# Mutating a Minibinder Against a DUF493 Domain-Containing Protein

The target is a DUF493 domain-containing protein.

Target sequence: MAEDKNTAEFYERLKKQLEDYTTWPSPYLYKFIIPANLEKIAEIEAIFDGTDAEITTRDSSKGAYSSVSIRVTMDSPEAVVKKYLEVSNVEGVISL

Starting binder sequence: RMYEEWSKEAKRYLMQFTLLFIRAQENVEGLKARGASSDEIREVATVRREILEEILKIVGDNL

This is the structural model for those sequences.
């Protein structure tokens, strides 16, 4: 939670830029870095249940982390931020 | 070819990858300031490099 203020500032900037540059619904690309384990991947998959998400994972060279790329159609900038907030509850996640 | 002639999709991906690159740089700086492990910093830096490669591919595909 030490990142809460910086994270909130990131989401406000992102939402403004998305409103300025993209019509909605629109394809969006998420990138997350998580500790490498299947439970964390399953948590992210559950967050995107009911969407058209295409999820690709790749392990780091040392094997301690996985990068997760998610291509998904989002309805609005607000929907984009909501998924970031839901993923932020996954322990150890780095959201890009 | 000039940026103005690119498809809307290519322009959107360039914007999204540029934002991802900036965020990755901010994460690297934040991790260093907090004294995070070199392994965690290296993974974020690796993803940052991959994002840069995607940017270069988009530019190269649209020249």
């Amino acid at each position: 939670m030490a990142e809460d203020k910086n994270t909130a500032e990131f989401y406000e900037r992102l939402k403004k830029q998305l409103e300025d540059y993209t019509t909605w619904p629109s394809p969006y690309l998420y990138k997350f870095i998580i500790p490498a384990n299947l439970e964390k991947i399953a948590e992210i998959e559950a967050i995107f249940d009911g969407t058209d998400a295409e999820i690709t994972t790749r392990d780091s060279s040392k094997g301690a982390y996985s990068s997760v790329s998610i291509r998904v159609t989002m309805d609005s900038p607000e929907a984009v931020v909501k998924k970031y907030l839901e993923v932020s509850n996954v322990e150890g996640v780095i959201s890009l | 070819r000039m940026y103005e002639e690119w498809s809307k999709e290519a322009k959107r991906y360039l914007m999204q990858f540029t934002l991802l690159f900036i965020r990755a740089q901010e994460n690297v700086e934040g991790l260093k300031a907090r004294g995070a492990s070199s392994d965690e910093i290296r993974e974020v830096a690796t993803v940052r490099r991959e994002i840069l490669e995607e940017i270069l591919k988009i530019v190269g595909d649209n020249l």

Every structure described here, and every gain, loss or absence of change, comes from computation rather than measurement.

## Step 1. Gln16 to Lys

The starting design is the first parent, and it is replaced only when a variant outranks it. Its Gln16, in helix 1, hydrogen-bonds to the backbone of target Pro27 and rests against target Tyr28. Mutating Gln16 to Lys is predicted to weaken binding greatly. The variant cannot be placed reliably on the target, perhaps because a long, charged side chain reproduces the amide's hydrogen bond poorly.

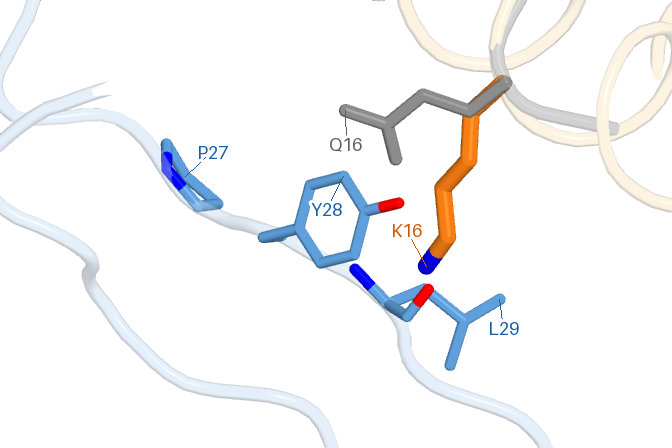
Gln16 to Lys, overlaid on the parent's pose near target Pro27, Tyr28 and Leu29, with the old side chain gray, the new one orange and target residues blue. The close-ups each come from a single predicted structure, whose polar contacts are dashed; the discussion ignores those that don't recur across predictions.

## Step 2. Glu43 to Arg

Binder Glu43, in helix 2, lies against target Ile33, Ser60 and Tyr65. With its charge reversed by mutation to Arg, the design ranks about level with the parent, which is retained. Arg43 touches and hydrogen-bonds to target Tyr65 but leaves the other partners, so gains and losses may cancel.

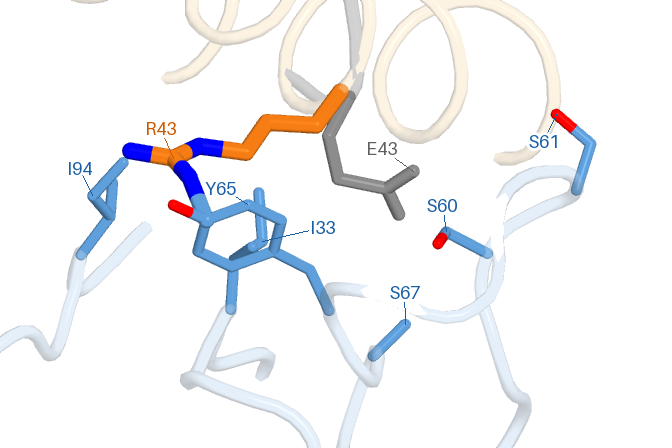
Glu43 to Arg, with target Ile33, Ser60 and Tyr65.

## Step 3. Arg23 to Met

In helix 1, binder Arg23 contacts target Phe10 and Leu96 and hydrogen-bonds to the backbone of target Ser95. Changing it to Met leaves predicted binding about the same, and the parent stands. Met23 lacks the hydrogen bond, but keeps both nonpolar partners and adds target Tyr84. The extra packing plausibly compensates.

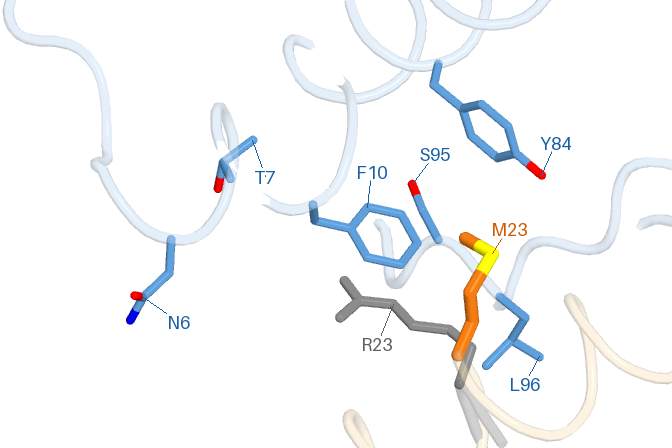
Arg23 to Met, with target Phe10, Tyr84, Ser95 and Leu96.

## Step 4. Arg23 to Glu

The same arginine, beside target Phe10, Ser95 and Leu96, now becomes Glu. This variant is a far poorer predicted binder, and its position on the target is uncertain. A short acidic side chain probably covers the nonpolar residues badly, and it cannot donate a hydrogen bond to the backbone.

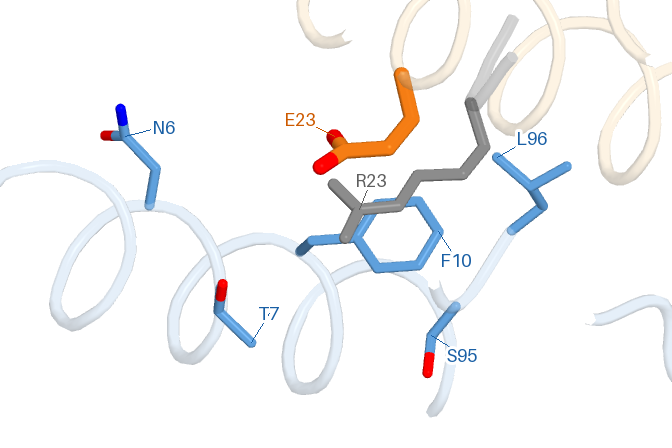
Arg23 to Glu, with target Phe10, Ser95 and Leu96.

## Step 5. Met15 to Leu and Ile51 to Arg

Binder Met15, in helix 1, touches target Tyr21, while binder Ile51, in helix 2, touches target Lys31. Mutating them to Leu and Arg, respectively, gives a design that ranks far lower and has no dependable modelled complex. Arg51 might be repelled by target Lys31, but the effects of the two mutations cannot be separated.

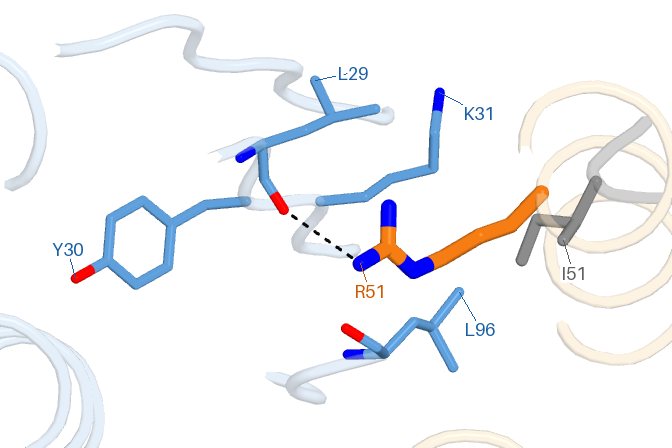
Ile51 to Arg, with target Leu29, Tyr30, Lys31 and Leu96.

## Step 6. Val44 to Tyr

Val44, in binder helix 2, sits against target Ile33 and Ile94. A variant with Tyr here is inferior by the score. Tyr44 retains only Ile94, and although some contacts form elsewhere, others disappear, including the hydrogen bond from binder Arg23 to target Ser95. The ring seems too bulky to fit without shifting its neighbors.

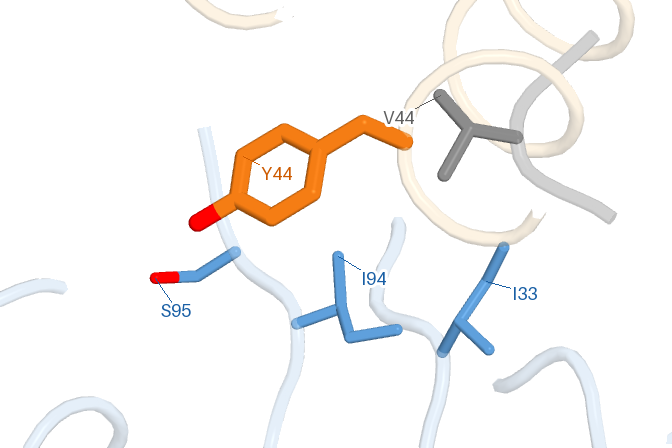
Val44 to Tyr, with target Ile33, Ile94 and Ser95.

## Step 7. Leu20 to Asp

From helix 1, binder Leu20 reaches target Lys31 and Leu96. Replacing it with Asp is predicted to weaken binding sharply, and no trustworthy pose emerges. Although aspartate could in principle pair with the lysine, losing nonpolar surface and burying a charge probably cost more.

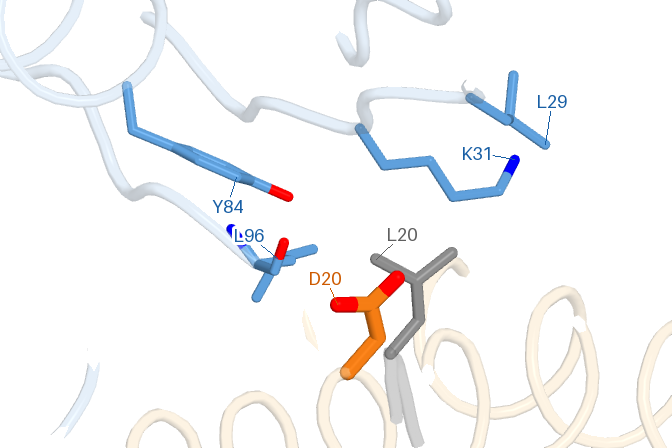
Leu20 to Asp, with target Leu29, Lys31 and Leu96.

## Step 8. Gln16 to Leu and Leu20 to Glu

This step changes binder Gln16, which meets target Pro27 and Tyr28, to Leu, and binder Leu20, which meets target Lys31 and Leu96, to Glu. The pair ranks far below the parent, with no settled placement on the target. Either the missing amide or the new charge in a nonpolar contact could be responsible, or both.

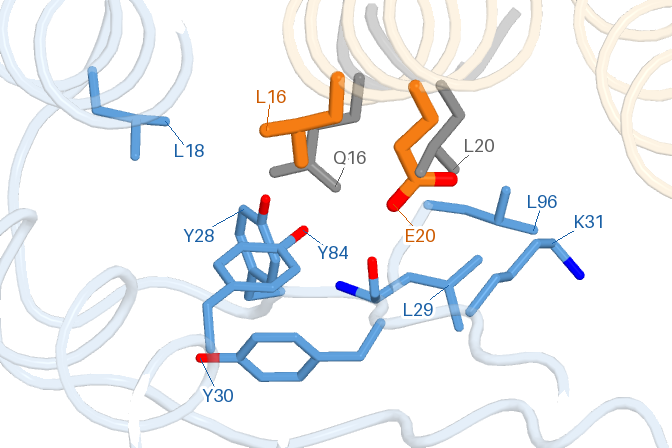
Gln16 to Leu and Leu20 to Glu, with target Tyr28, Leu29, Lys31 and Leu96.

## Step 9. Gln16 to Val

Binder Gln16, the hydrogen-bond partner of target Pro27, is mutated on its own to Val. The result is a poorer predicted binder whose contacts cannot be assigned with confidence. Valine has no side-chain group for that bond, which is the likely difficulty.

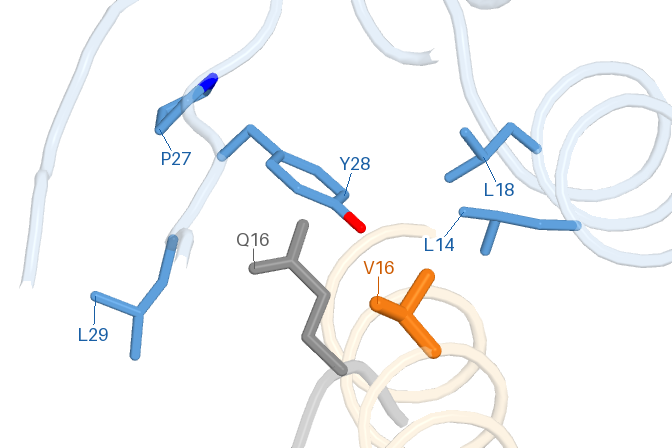
Gln16 to Val, with target Leu18, Pro27, Tyr28 and Leu29.

## Step 10. Gln16 to Ala

Mutating Gln16 to Ala trims the binder side chain facing target Pro27 and Tyr28 to a methyl group. The variant is far inferior by the score, and its pose is again uncertain. Since charged, branched and small replacements all lose ground, the site appears to depend on glutamine's reach and hydrogen bonding.

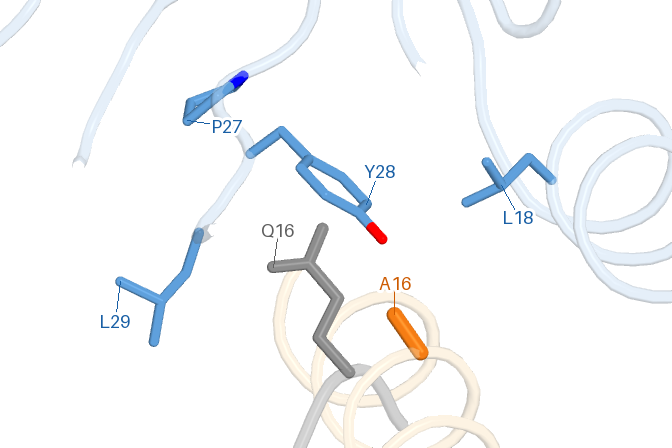
Gln16 to Ala, with target Leu18, Pro27, Tyr28 and Leu29.

## Step 11. Arg23 to Lys

Binder Arg23, which touches target Phe10 and Leu96 and bonds to target Ser95, becomes the similarly charged Lys. The design ranks lower. Lys23 keeps the nonpolar contacts but loses the hydrogen bond. Met23 loses it too without penalty, so the difference may be that lysine adds no packing in return.

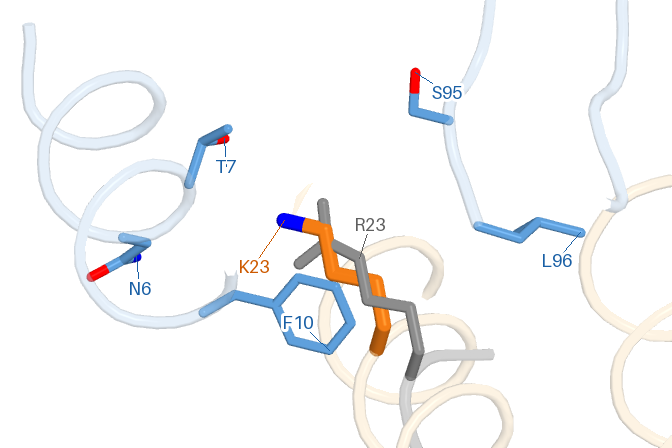
Arg23 to Lys, with target Phe10, Ser95 and Leu96.

## Step 12. Glu40 to Met

Glu40, in binder helix 2, lies against target Tyr65 and Ile94. Mutation to Met is predicted to strengthen binding greatly, and this variant becomes the parent. Met40 has the same partners, while binder Leu20 gains target Leu29. An aromatic ring and an aliphatic side chain probably suit methionine better than a carboxylate, which must shed water to approach them.

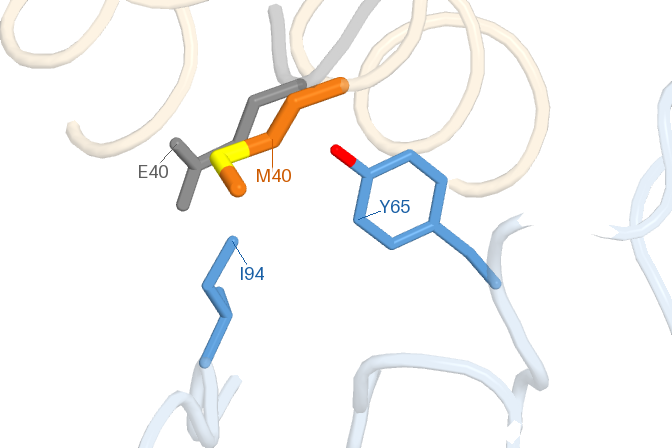
Glu40 to Met, with target Tyr65 and Ile94.

## Step 13. Gly30 to Lys

Binder Gly30, in helix 1, has no consistent contact with the target. Introducing Lys is about neutral by the score, and the mutation is not kept. Lys30 also finds no lasting partner, which may explain the indifference. Elsewhere, binder Arg23 trades its hydrogen bond to target Ser95 for bonds to target Tyr84 and the Leu96 backbone.

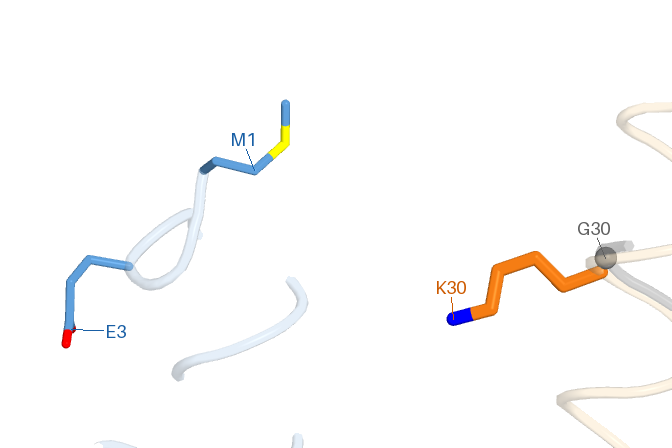
Gly30 to Lys, with target Met1 and Glu3.

## Step 14. Lys11 to Trp

Lys11, another residue of binder helix 1 without a regular target partner, is changed to Trp. Predicted binding weakens. The new ring only grazes target Tyr21, and binder Met15 loses its contact with target Leu18. Tryptophan may disturb nearby packing while contributing little of its own.

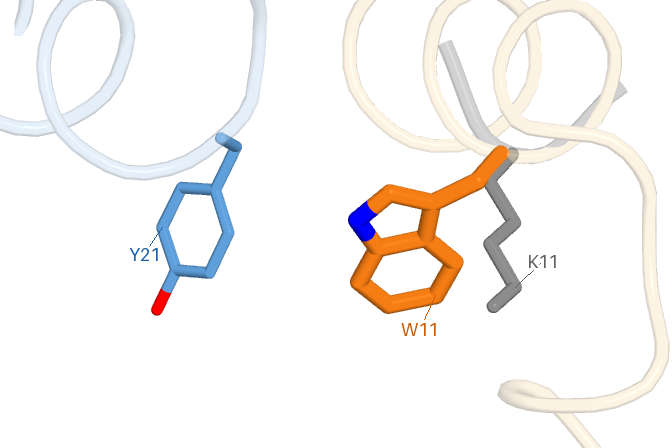
Lys11 to Trp, with target Tyr21.

## Step 15. Ala24 to Leu

Binder Ala24, in helix 1, touches target Leu96. Enlarging it to Leu produces a far poorer predicted binder. Leu24 still meets Leu96, but binder Leu20 loses target Leu29 and Lys31, and binder Met15 loses target Leu18. New contacts appear elsewhere, suggesting that the added bulk levers the binder into a less favorable position.

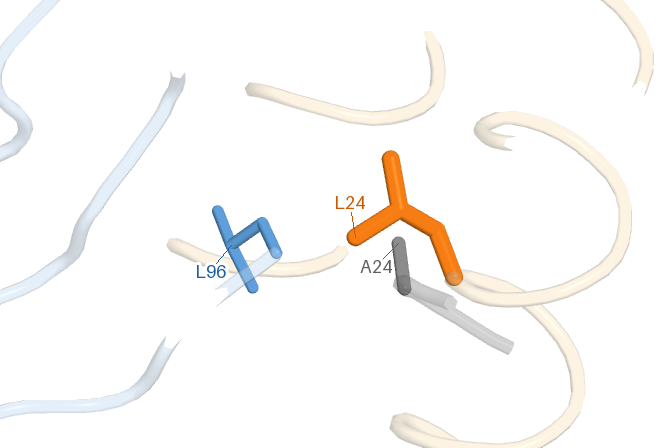
Ala24 to Leu, with target Leu96.

## Step 16. Tyr13 to Glu

Tyr13, in binder helix 1, makes no persistent target contact. With Glu in its place the design ranks higher and becomes the parent, carrying both Glu13 and Met40. Glu13 just reaches target Arg71, and binder Asn27 gains target Leu96. Attraction between opposite charges is a plausible cause, although the direct contact is marginal in this model.

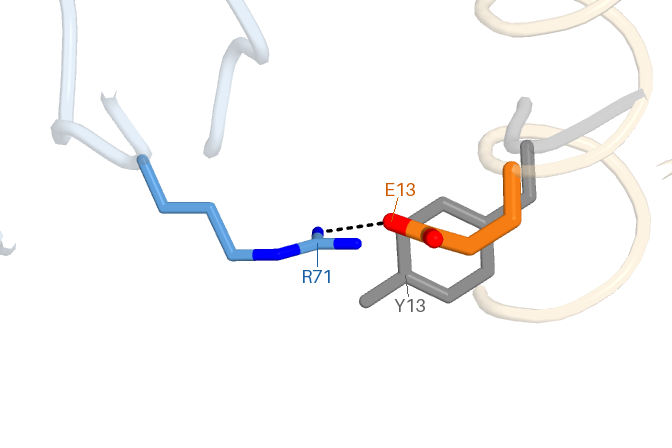
Tyr13 to Glu, with target Arg71.

## Step 17. Gly30 to Ala

In this parent, binder Gly30 brushes target Glu3. Mutating it to Ala makes no clear difference to predicted binding, so glycine stays. Ala30 has no stable target contact, and, as with Lys30, the side chain seems to contribute little to the interface.

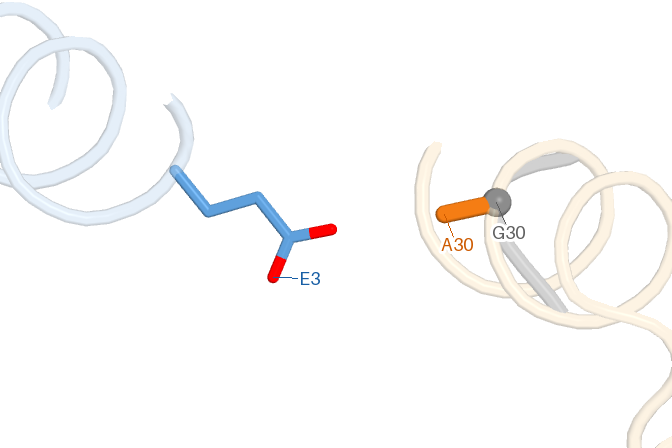
Gly30 to Ala, with target Glu3.

## Step 18. Asp39 to Ala and Val44 to Ala

In binder helix 2, Asp39 rests on target Tyr65 and Val44 on target Ile33. When both become Ala, the design is far inferior by the score. Each alanine scarcely reaches the old partner, and binder Ala24 and Asn27 both lose target Leu96. Looser packing is the likely cause, though neither mutation can be blamed individually.

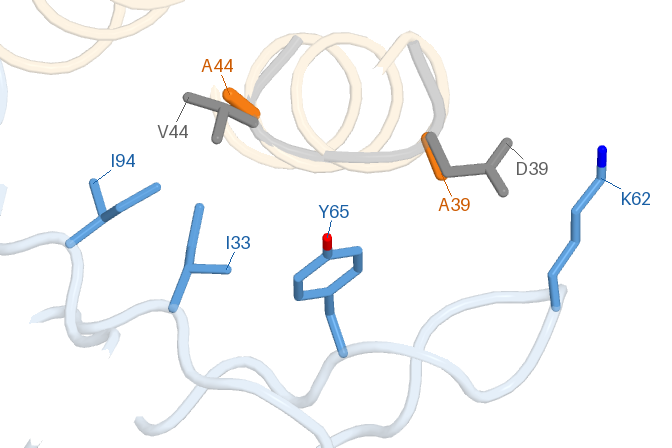
Asp39 to Ala and Val44 to Ala, with target Ile33, Lys62, Tyr65 and Ile94.

## Step 19. Met40 to Ile and Glu43 to Phe

Binder Met40 contacts target Tyr65 and Ile94, while binder Glu43 now forms a salt bridge with target Arg58 and touches target Ser60 and Tyr65. Mutating Met40 to Ile together with Glu43 to Phe yields a better predicted binder, and both changes are kept.

Ile40 preserves its position's contacts. Phe43 gives up the salt bridge but spreads across target Ile33, Asp59, Ser60, Tyr65, Ser66 and Ser67. A flat ring covering this largely strand-built surface could explain the gain, but neither mutation is tested alone.

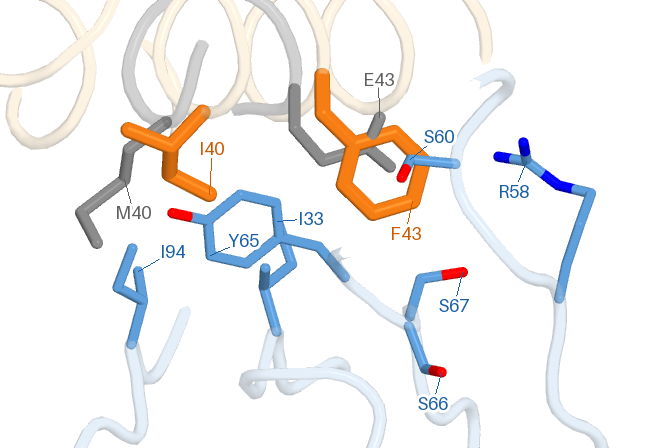
Met40 to Ile and Glu43 to Phe, with target Ile33, Arg58, Ser60, Tyr65 and Ile94.

## The resulting design

The best design is that of step 19. It differs from the start by Tyr13 to Glu, Glu40 to Ile and Glu43 to Phe, and it ranks far higher, with a confidently predicted interface.

Final binder sequence: RMYEEWSKEAKRELMQFTLLFIRAQENVEGLKARGASSDIIRFVATVRREILEEILKIVGDNL

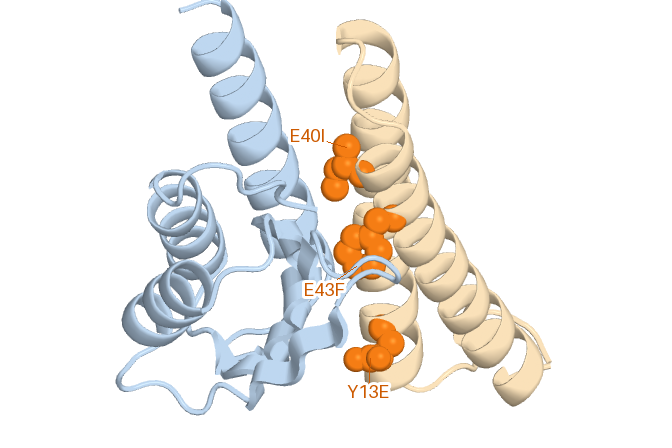
The final complex, with the target pale blue, the binder pale orange and the side chains that differ from the start as orange spheres.

## What this target wants from a binder

On binder helix 1, the predictions favor Gln16, which in the final model hydrogen-bonds to the backbone of target Pro27 and Leu29. Around target Leu96 they favor a nonpolar Leu20, a small Ala24 and, at position 23, either arginine's hydrogen bond or methionine's extra packing. An acidic residue suits binder position 13, where Glu forms a salt bridge with target Arg71 in the final model.

On binder helix 2, the predictions favor nonpolar coverage of target Ile33, Tyr65 and Ile94. Met serves better than Glu at position 40, Ile40 paired with Phe43 ranks higher still, and a compact Val fits position 44.

The changes to avoid, by these predictions, are replacing Gln16, putting an acid at binder position 20 or 23 or lysine at 23, and adding bulk at 11, 24 or 44. Trimming Asp39 and Val44 together is also disfavored, as is combining Leu15 with Arg51.